# Mutating a minibinder against ribosomal protein L6

The binder covers a surface of strands, loops and a short stretch of helix on ribosomal protein L6 from Carpediemonas membranifera, where hydrophobic side chains lie among basic ones.

Target sequence: MDSSLTVKIPEGVRIECGRRVVRVSGPRGQLVKSFKHANVELKSKADAIVVTTWFNNNAQLALLRTVASHIQNMITGVTKGYRYKLRCAAAHFNIVSTINEKERTVELRHFLGEKMVRVVKLQNGVTATRDPNSKDGIVLEGNDIAAVSQTAASIQQCTRVRNKDLRKFLDGAYVQERGPIPDEE

Starting binder: SLFRAQLRARLRPVFEDAGLSPAEQRFGYRIVARRMAEKHPDLDYGDDLDGPPPSPAEFEAFVEYLRRR

Predicted structure:
Amino acid sequence: MDSSLTVKIPEGVRIECGRRVVRVSGPRGQLVKSFKHANVELKSKADAIVVTTWFNNNAQLALLRTVASHIQNMITGVTKGYRYKLRCAAAHFNIVSTINEKERTVELRHFLGEKMVRVVKLQNGVTATRDPNSKDGIVLEGNDIAAVSQTAASIQQCTRVRNKDLRKFLDGAYVQERGPIPDEE
Amino acid sequence: SLFRAQLRARLRPVFEDAGLSPAEQRFGYRIVARRMAEKHPDLDYGDDLDGPPPSPAEFEAFVEYLRRR
Repeated sequence: MDSSLTVKIPEGVRIECGRRVVRVSGPRGQLVKSFKHANVELKSKADAIVVTTWFNNNAQLALLRTVASHIQNMITGVTKGYRYKLRCAAAHFNIVSTINEKERTVELRHFLGEKMVRVVKLQNGVTATRDPNSKDGIVLEGNDIAAVSQTAASIQQCTRVRNKDLRKFLDGAYVQERGPIPDEE
Repeated sequence: SLFRAQLRARLRPVFEDAGLSPAEQRFGYRIVARRMAEKHPDLDYGDDLDGPPPSPAEFEAFVEYLRRR
């Protein structure tokens, strides 16, 4: 039994695929992703890319949807881009975040009153800027949602508390907003 | 709200490991949201702020209840 999903290619985007490698080009740049470990067939058409699977159970149908979603995310990434907004919350010791553009890091200080600085490296293609509309806010942007989301996850994870004290283990970084960058700016 | 969901996701394993009933978990989400809102009132806690704030005694009793589990 065969199943397929079609991802439409909008104006201004070009998709090339072969050997299960997909290259998506658009106004914001280019993204490349390999799907060689996925049991799917990828065929490009003039205005679409078709993802196909064979002899499917529920797991293989889920894989089909996952691959189609990754391709759609690449299209959105090269057209609109992705943005995550983070904010630090702390019950007692205020967390101070610093964006080091030269080193491409986000640095978190005074977490639980500690002297150690928690350092997170920005993934390739990810930029970090200060959110002027949020207390101690961090804006992460990039074309590749995987890179932006992984950077956000790393910032959250570097402030993870292992003890179960309700007064402490909720401190850290939280995602306030995420998604494609809005067209109006 | 993304913040409410993230806050609850941090709390849920702690509450489940402690064996809290669903009612106790709902109380726990609200009591924690109220305490965080004292310092970060501009974050979106959704309906976890509905109802009266817990008394200091209720909060401390809940914290101790969790610690003993």

All structures and effects described here come from structure prediction, not measurement, and real binding may differ. The binder has three helices and 69 residues, so every higher residue number belongs to the target. Each design is compared with the template, the best design so far.

## 1. V32A

What happens when binder Val32, which rests on target Leu166 and Leu170 from helix 2, shrinks to alanine?

Predicted affinity increases, and this becomes the template. Ala32 touches only Leu170, while binder Leu7 shifts from Leu170 to Tyr174, Val14 reaches Lys164 and Arg35 meets Leu170. The smaller side chain may let the helices settle more comfortably.

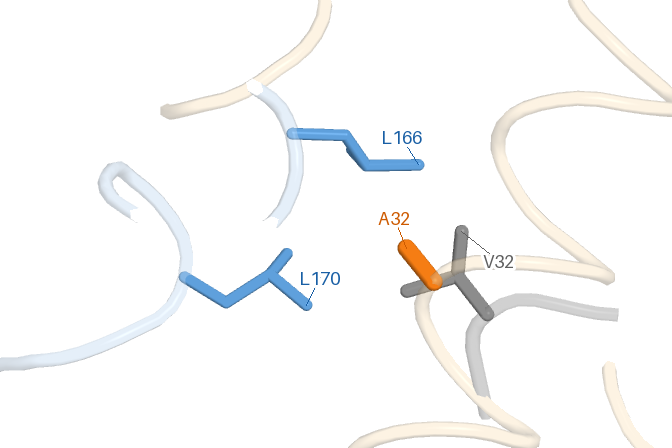
V32A beside target Leu166 and Leu170, with the old side chain gray, the new one orange and target residues blue. The close-ups each come from a single predicted structure, whose polar contacts are dashed; the text counts only contacts that most of the models share.

## 2. F3D/L43G/E60R

Binder Phe3 lies against target Tyr174, Leu43 touches Arg87, and Glu60 pairs with Arg167. What if all three change?

The design scores far below the template and cannot be placed reliably on the target. Lost hydrophobic contact and repulsion between Arg60 and Arg167 are plausible causes, though their shares are unknown.

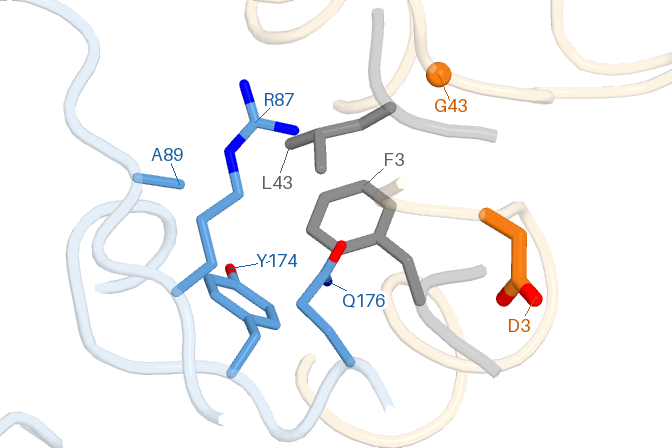
L43G and F3D with target Arg87, Ala89, Tyr174 and Gln176.

## 3. L66R

How does arginine fare in place of binder Leu66, a helix 3 residue now touching target Lys164 and Phe169?

The mutation is computed to be unfavorable, and the binder's placement becomes uncertain. A positive charge probably sits poorly beside this lysine.

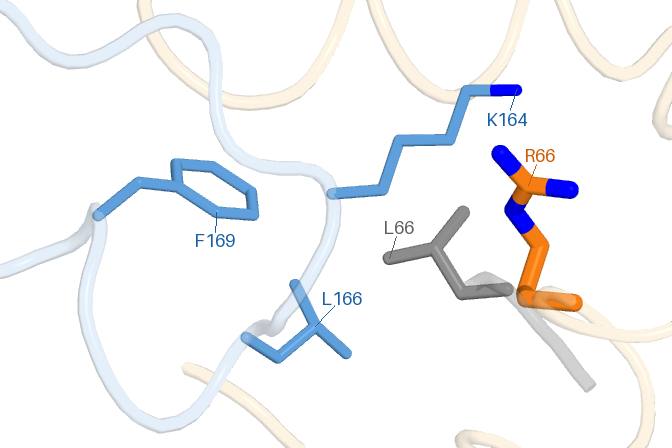
L66R with target Lys164, Leu166 and Phe169.

## 4. R26E

Binder Arg26, in helix 2, has no lasting contact with the target. What does reversing its charge do?

Predicted affinity decreases. Glu26 also stays clear of the target, so contacts do not explain the result.

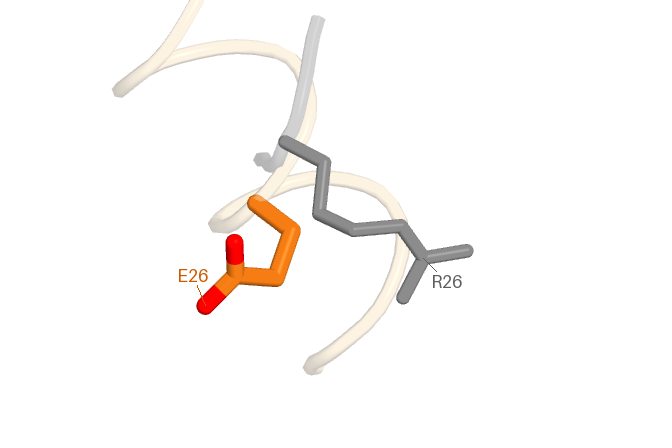
R26E, with no target residue close enough to show.

## 5. D42Y/E60R/R69L

Binder Asp42 and Glu60 form salt bridges with target Arg87 and Arg167, and the Arg69 backbone hydrogen-bonds to Lys164. What follows from replacing them?

Predicted affinity decreases sharply, leaving no dependable bound arrangement. Removing both acids is a likely cause, but no single mutation is isolated.

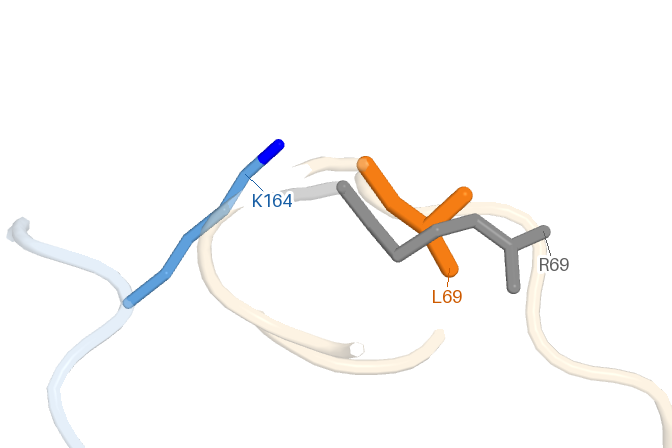
R69L beside target Lys164.

## 6. M36F/K39M/L66M

Binder Met36 touches target Ala89, Ala90 and Leu170, Lys39 hydrogen-bonds to Asn94 and the His92 backbone, and Leu66 meets Lys164 and Phe169. How do these replacements compare?

Together they are computed to be strongly unfavorable, with no clear docking position. Phenylalanine may crowd its site, and methionine cannot donate lysine's hydrogen bonds, though any of the three could contribute.

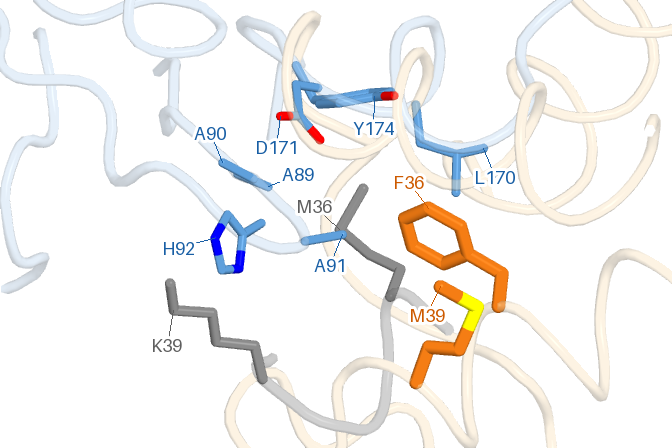
M36F and K39M laid onto the template's pose, near target Ala89, Ala90, His92 and Leu170.

## 7. D17E

Binder Asp17, in helix 1, only grazes target Lys164. Does a longer acid change anything?

Predicted affinity is essentially unchanged, and the template stays. Glu17 finds no consistent partner, suggesting that this position contributes little here.

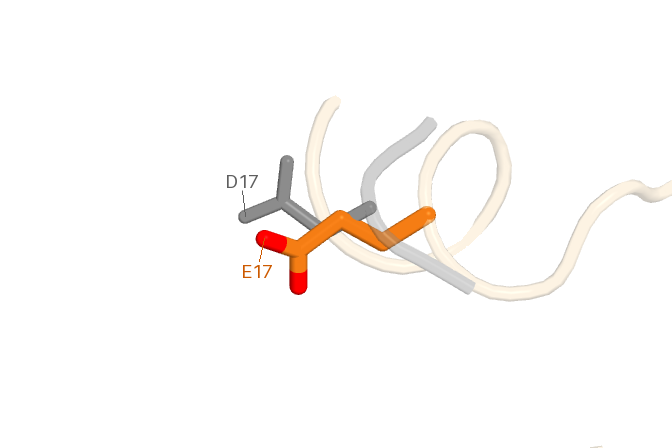
D17E, with no target residue near enough to draw.

## 8. L2E

What if binder Leu2, lying on target Val175 and Gln176 at the start of helix 1, becomes glutamate?

This design scores below the template. Glu2 forms a salt bridge with Arg178, but an ion pair at the edge may not repay the loss of leucine's packing.

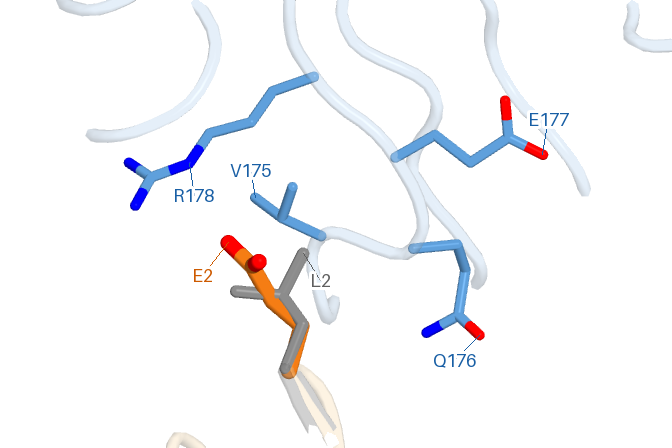
L2E with target Val175, Gln176, Glu177 and Arg178.

## 9. P13V/R26E/A32V

Binder Pro13 and Arg26 lack stable target contacts, while Ala32 touches Leu170. What comes of mutating them together?

The combination is computed to be unfavorable. Val13 and Glu26 find no partner. Val32 regains Leu166, while the Leu7 contact with Tyr174 and the Arg35 contact with Leu170 disappear. Valine at 32 and glutamate at 26 each fare worse separately, so P13V need not be responsible.

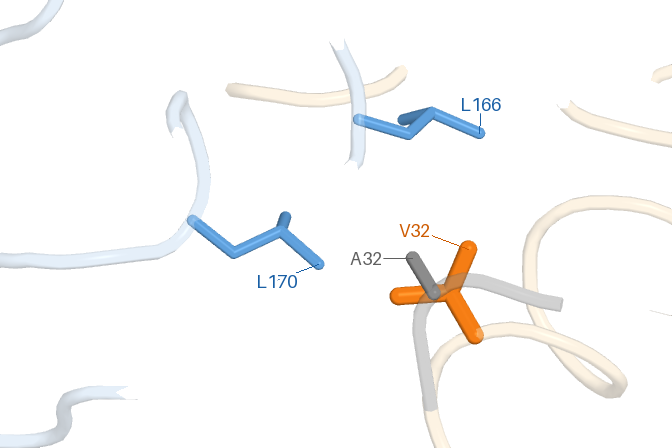
A32V beside target Leu166 and Leu170.

## 10. H40E

Binder loop residue His40 touches target Ala89 and hydrogen-bonds to Arg87 and the Ala90 backbone. How does glutamate do here?

Predicted affinity decreases. Glu40 keeps those partners and makes a salt bridge with Arg87, but binder Lys39 loses its bond to the His92 backbone. The added charge may disturb the neighboring polar network.

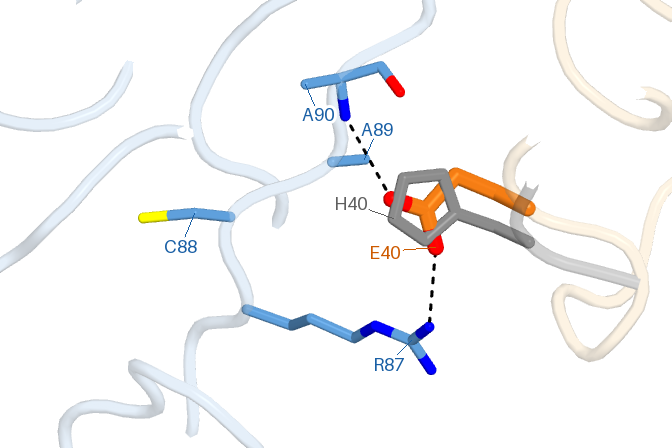
H40E with target Arg87, Ala89 and Ala90.

## 11. Q6E/L43F

Binder Gln6 lies on target Tyr174 and Val175, hydrogen-bonding to Gln156 and the Val175 backbone, while Leu43 touches Arg87. What do an acid and an aromatic ring do?

The pair scores above the template and is carried forward. Glu6 trades Val175 for a salt bridge with Arg160, and Phe43 spreads across Arg87, Ala89 and Gln176. Charge pairing, broader packing or both could account for the gain.

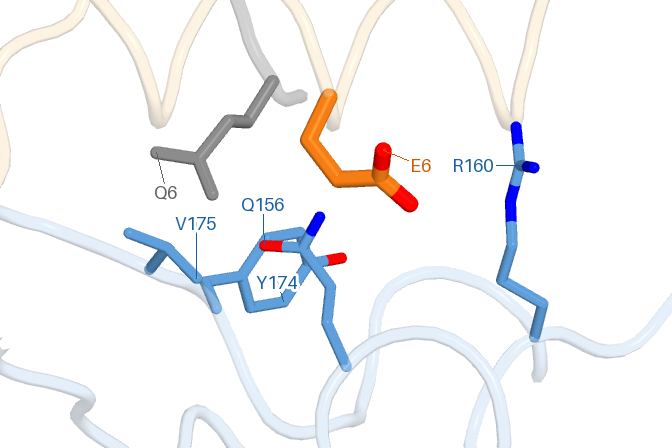
Q6E with target Gln156, Arg160, Tyr174 and Val175.

## 12. D42E

Binder Asp42 pairs with target Arg87 from a loop. What is the effect of one extra methylene?

It is computed to be unfavorable. Glu42 still touches Arg87 but loses the salt bridge, suggesting that aspartate's length positions the charge better.

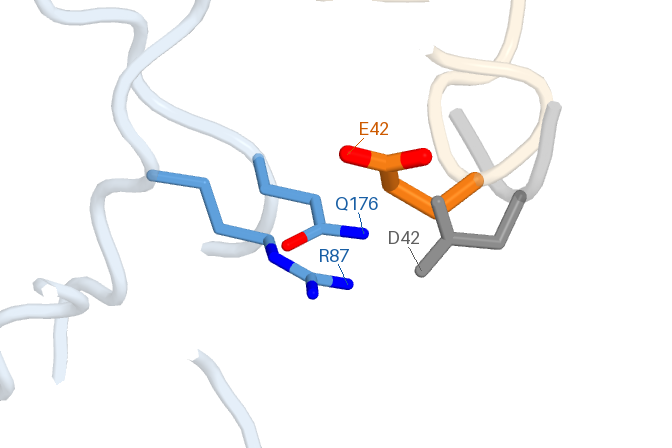
D42E with target Arg87 and Gln176.

## 13. R35H

What if binder Arg35, now just brushing target Arg167 from helix 2, becomes histidine?

The design scores about level with the template and is not kept. His35 only skims Arg167 and Leu170, so neither side chain seems to contribute much.

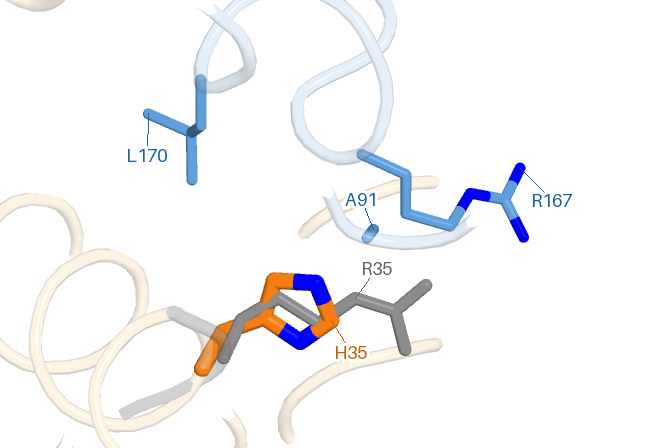
R35H near target Ala91, Arg167 and Leu170.

## 14. Q25R

Binder Gln25, in helix 2, has no regular target partner. Does a positive charge matter here?

Predicted affinity hardly moves, and the template stands. Arg25 also lacks a partner, which probably explains the tolerance.

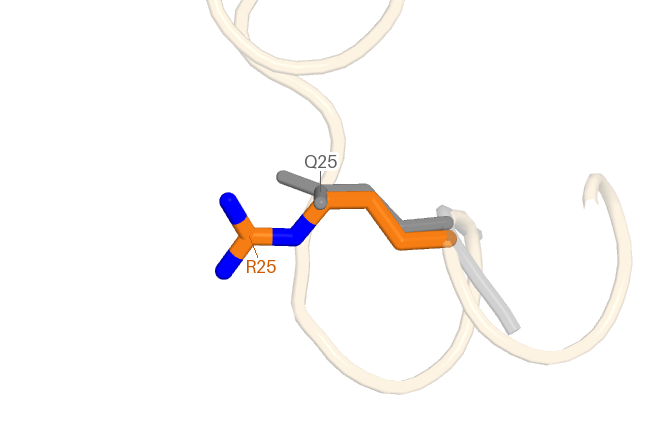
Q25R, with no target residue within drawing range.

## 15. E6Q/P13E/V14L

In helix 1, binder Glu6 contacts target Gln156, Arg160 and Tyr174, Pro13 grazes Arg162, and Val14 rests on Phe169. How does changing all three turn out?

Predicted affinity stays about the same, so the template is retained. Gln6 gives up Arg160 and regains Val175, Glu13 pairs with Arg160, and Leu14 covers Lys164 and Phe169. Gains and losses may cancel.

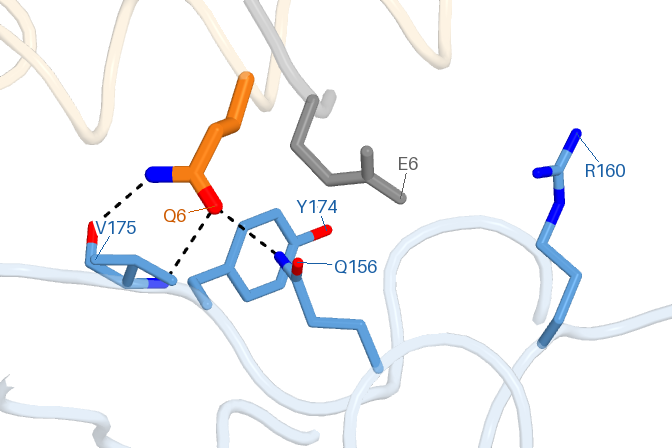
E6Q with target Gln156, Arg160, Tyr174 and Val175.

## 16. P13E/V14L/V63A

What if the same mutations at binder Pro13 and Val14, near target Arg162 and Phe169, accompany the trimming of Val63, which touches Leu166 from helix 3?

Predicted affinity increases, giving a new template. Glu13 takes over the Arg160 salt bridge from Glu6, Leu14 spans Lys164 and Phe169, and Ala63 scarcely reaches Leu166. This differs from design 15 at both positions 6 and 63, so no one mutation earns the credit.

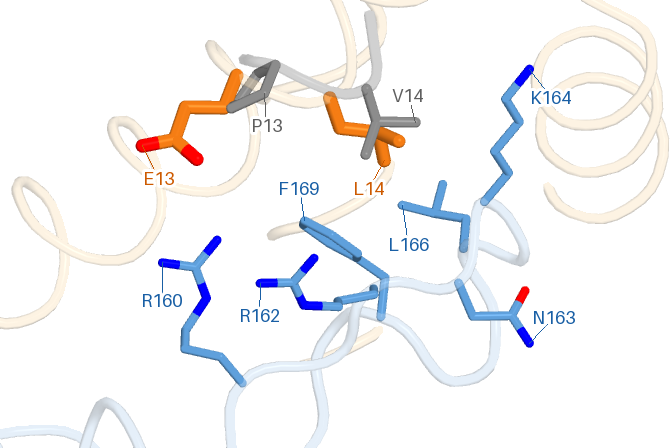
V14L and P13E with target Arg160, Arg162, Lys164 and Phe169.

## What does this target want from a binder?

Design 16 is the best overall. It carries Q6E/P13E/V14L/V32A/L43F/V63A, has a confidently modelled interface, and scores far above the start.

Final binder: SLFRAELRARLRELFEDAGLSPAEQRFGYRIAARRMAEKHPDFDYGDDLDGPPPSPAEFEAFAEYLRRR

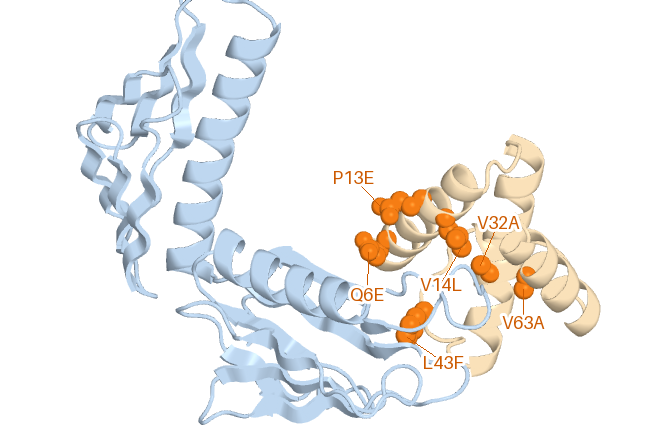
The final complex, with the target pale blue, the binder pale orange and side chains that differ from the start as orange spheres.

The predictions favor hydrophobic cover over target Leu166, Phe169, Leu170 and Tyr174, supplied by binder Phe3, Leu7, Leu11, Leu14, Met36, Phe62 and Leu66. They prefer alanine to valine at 32 and leucine to glutamate at 2. The best design also lays Phe43 across Arg87 and Ala89.

Around this patch, they favor well-placed acids facing target arginines: binder Asp42 with Arg87, Glu60 with Arg167 and Glu13 with Arg160. Binder Arg10, Lys39 and His40 add hydrogen bonds to the target backbone.

The predictions disfavor arginine at 66, glutamate at 26 or 42, and combinations that remove several established contacts, including both containing E60R. A new salt bridge is not enough by itself, since glutamate at 2 or 40 forms one and still lowers predicted affinity.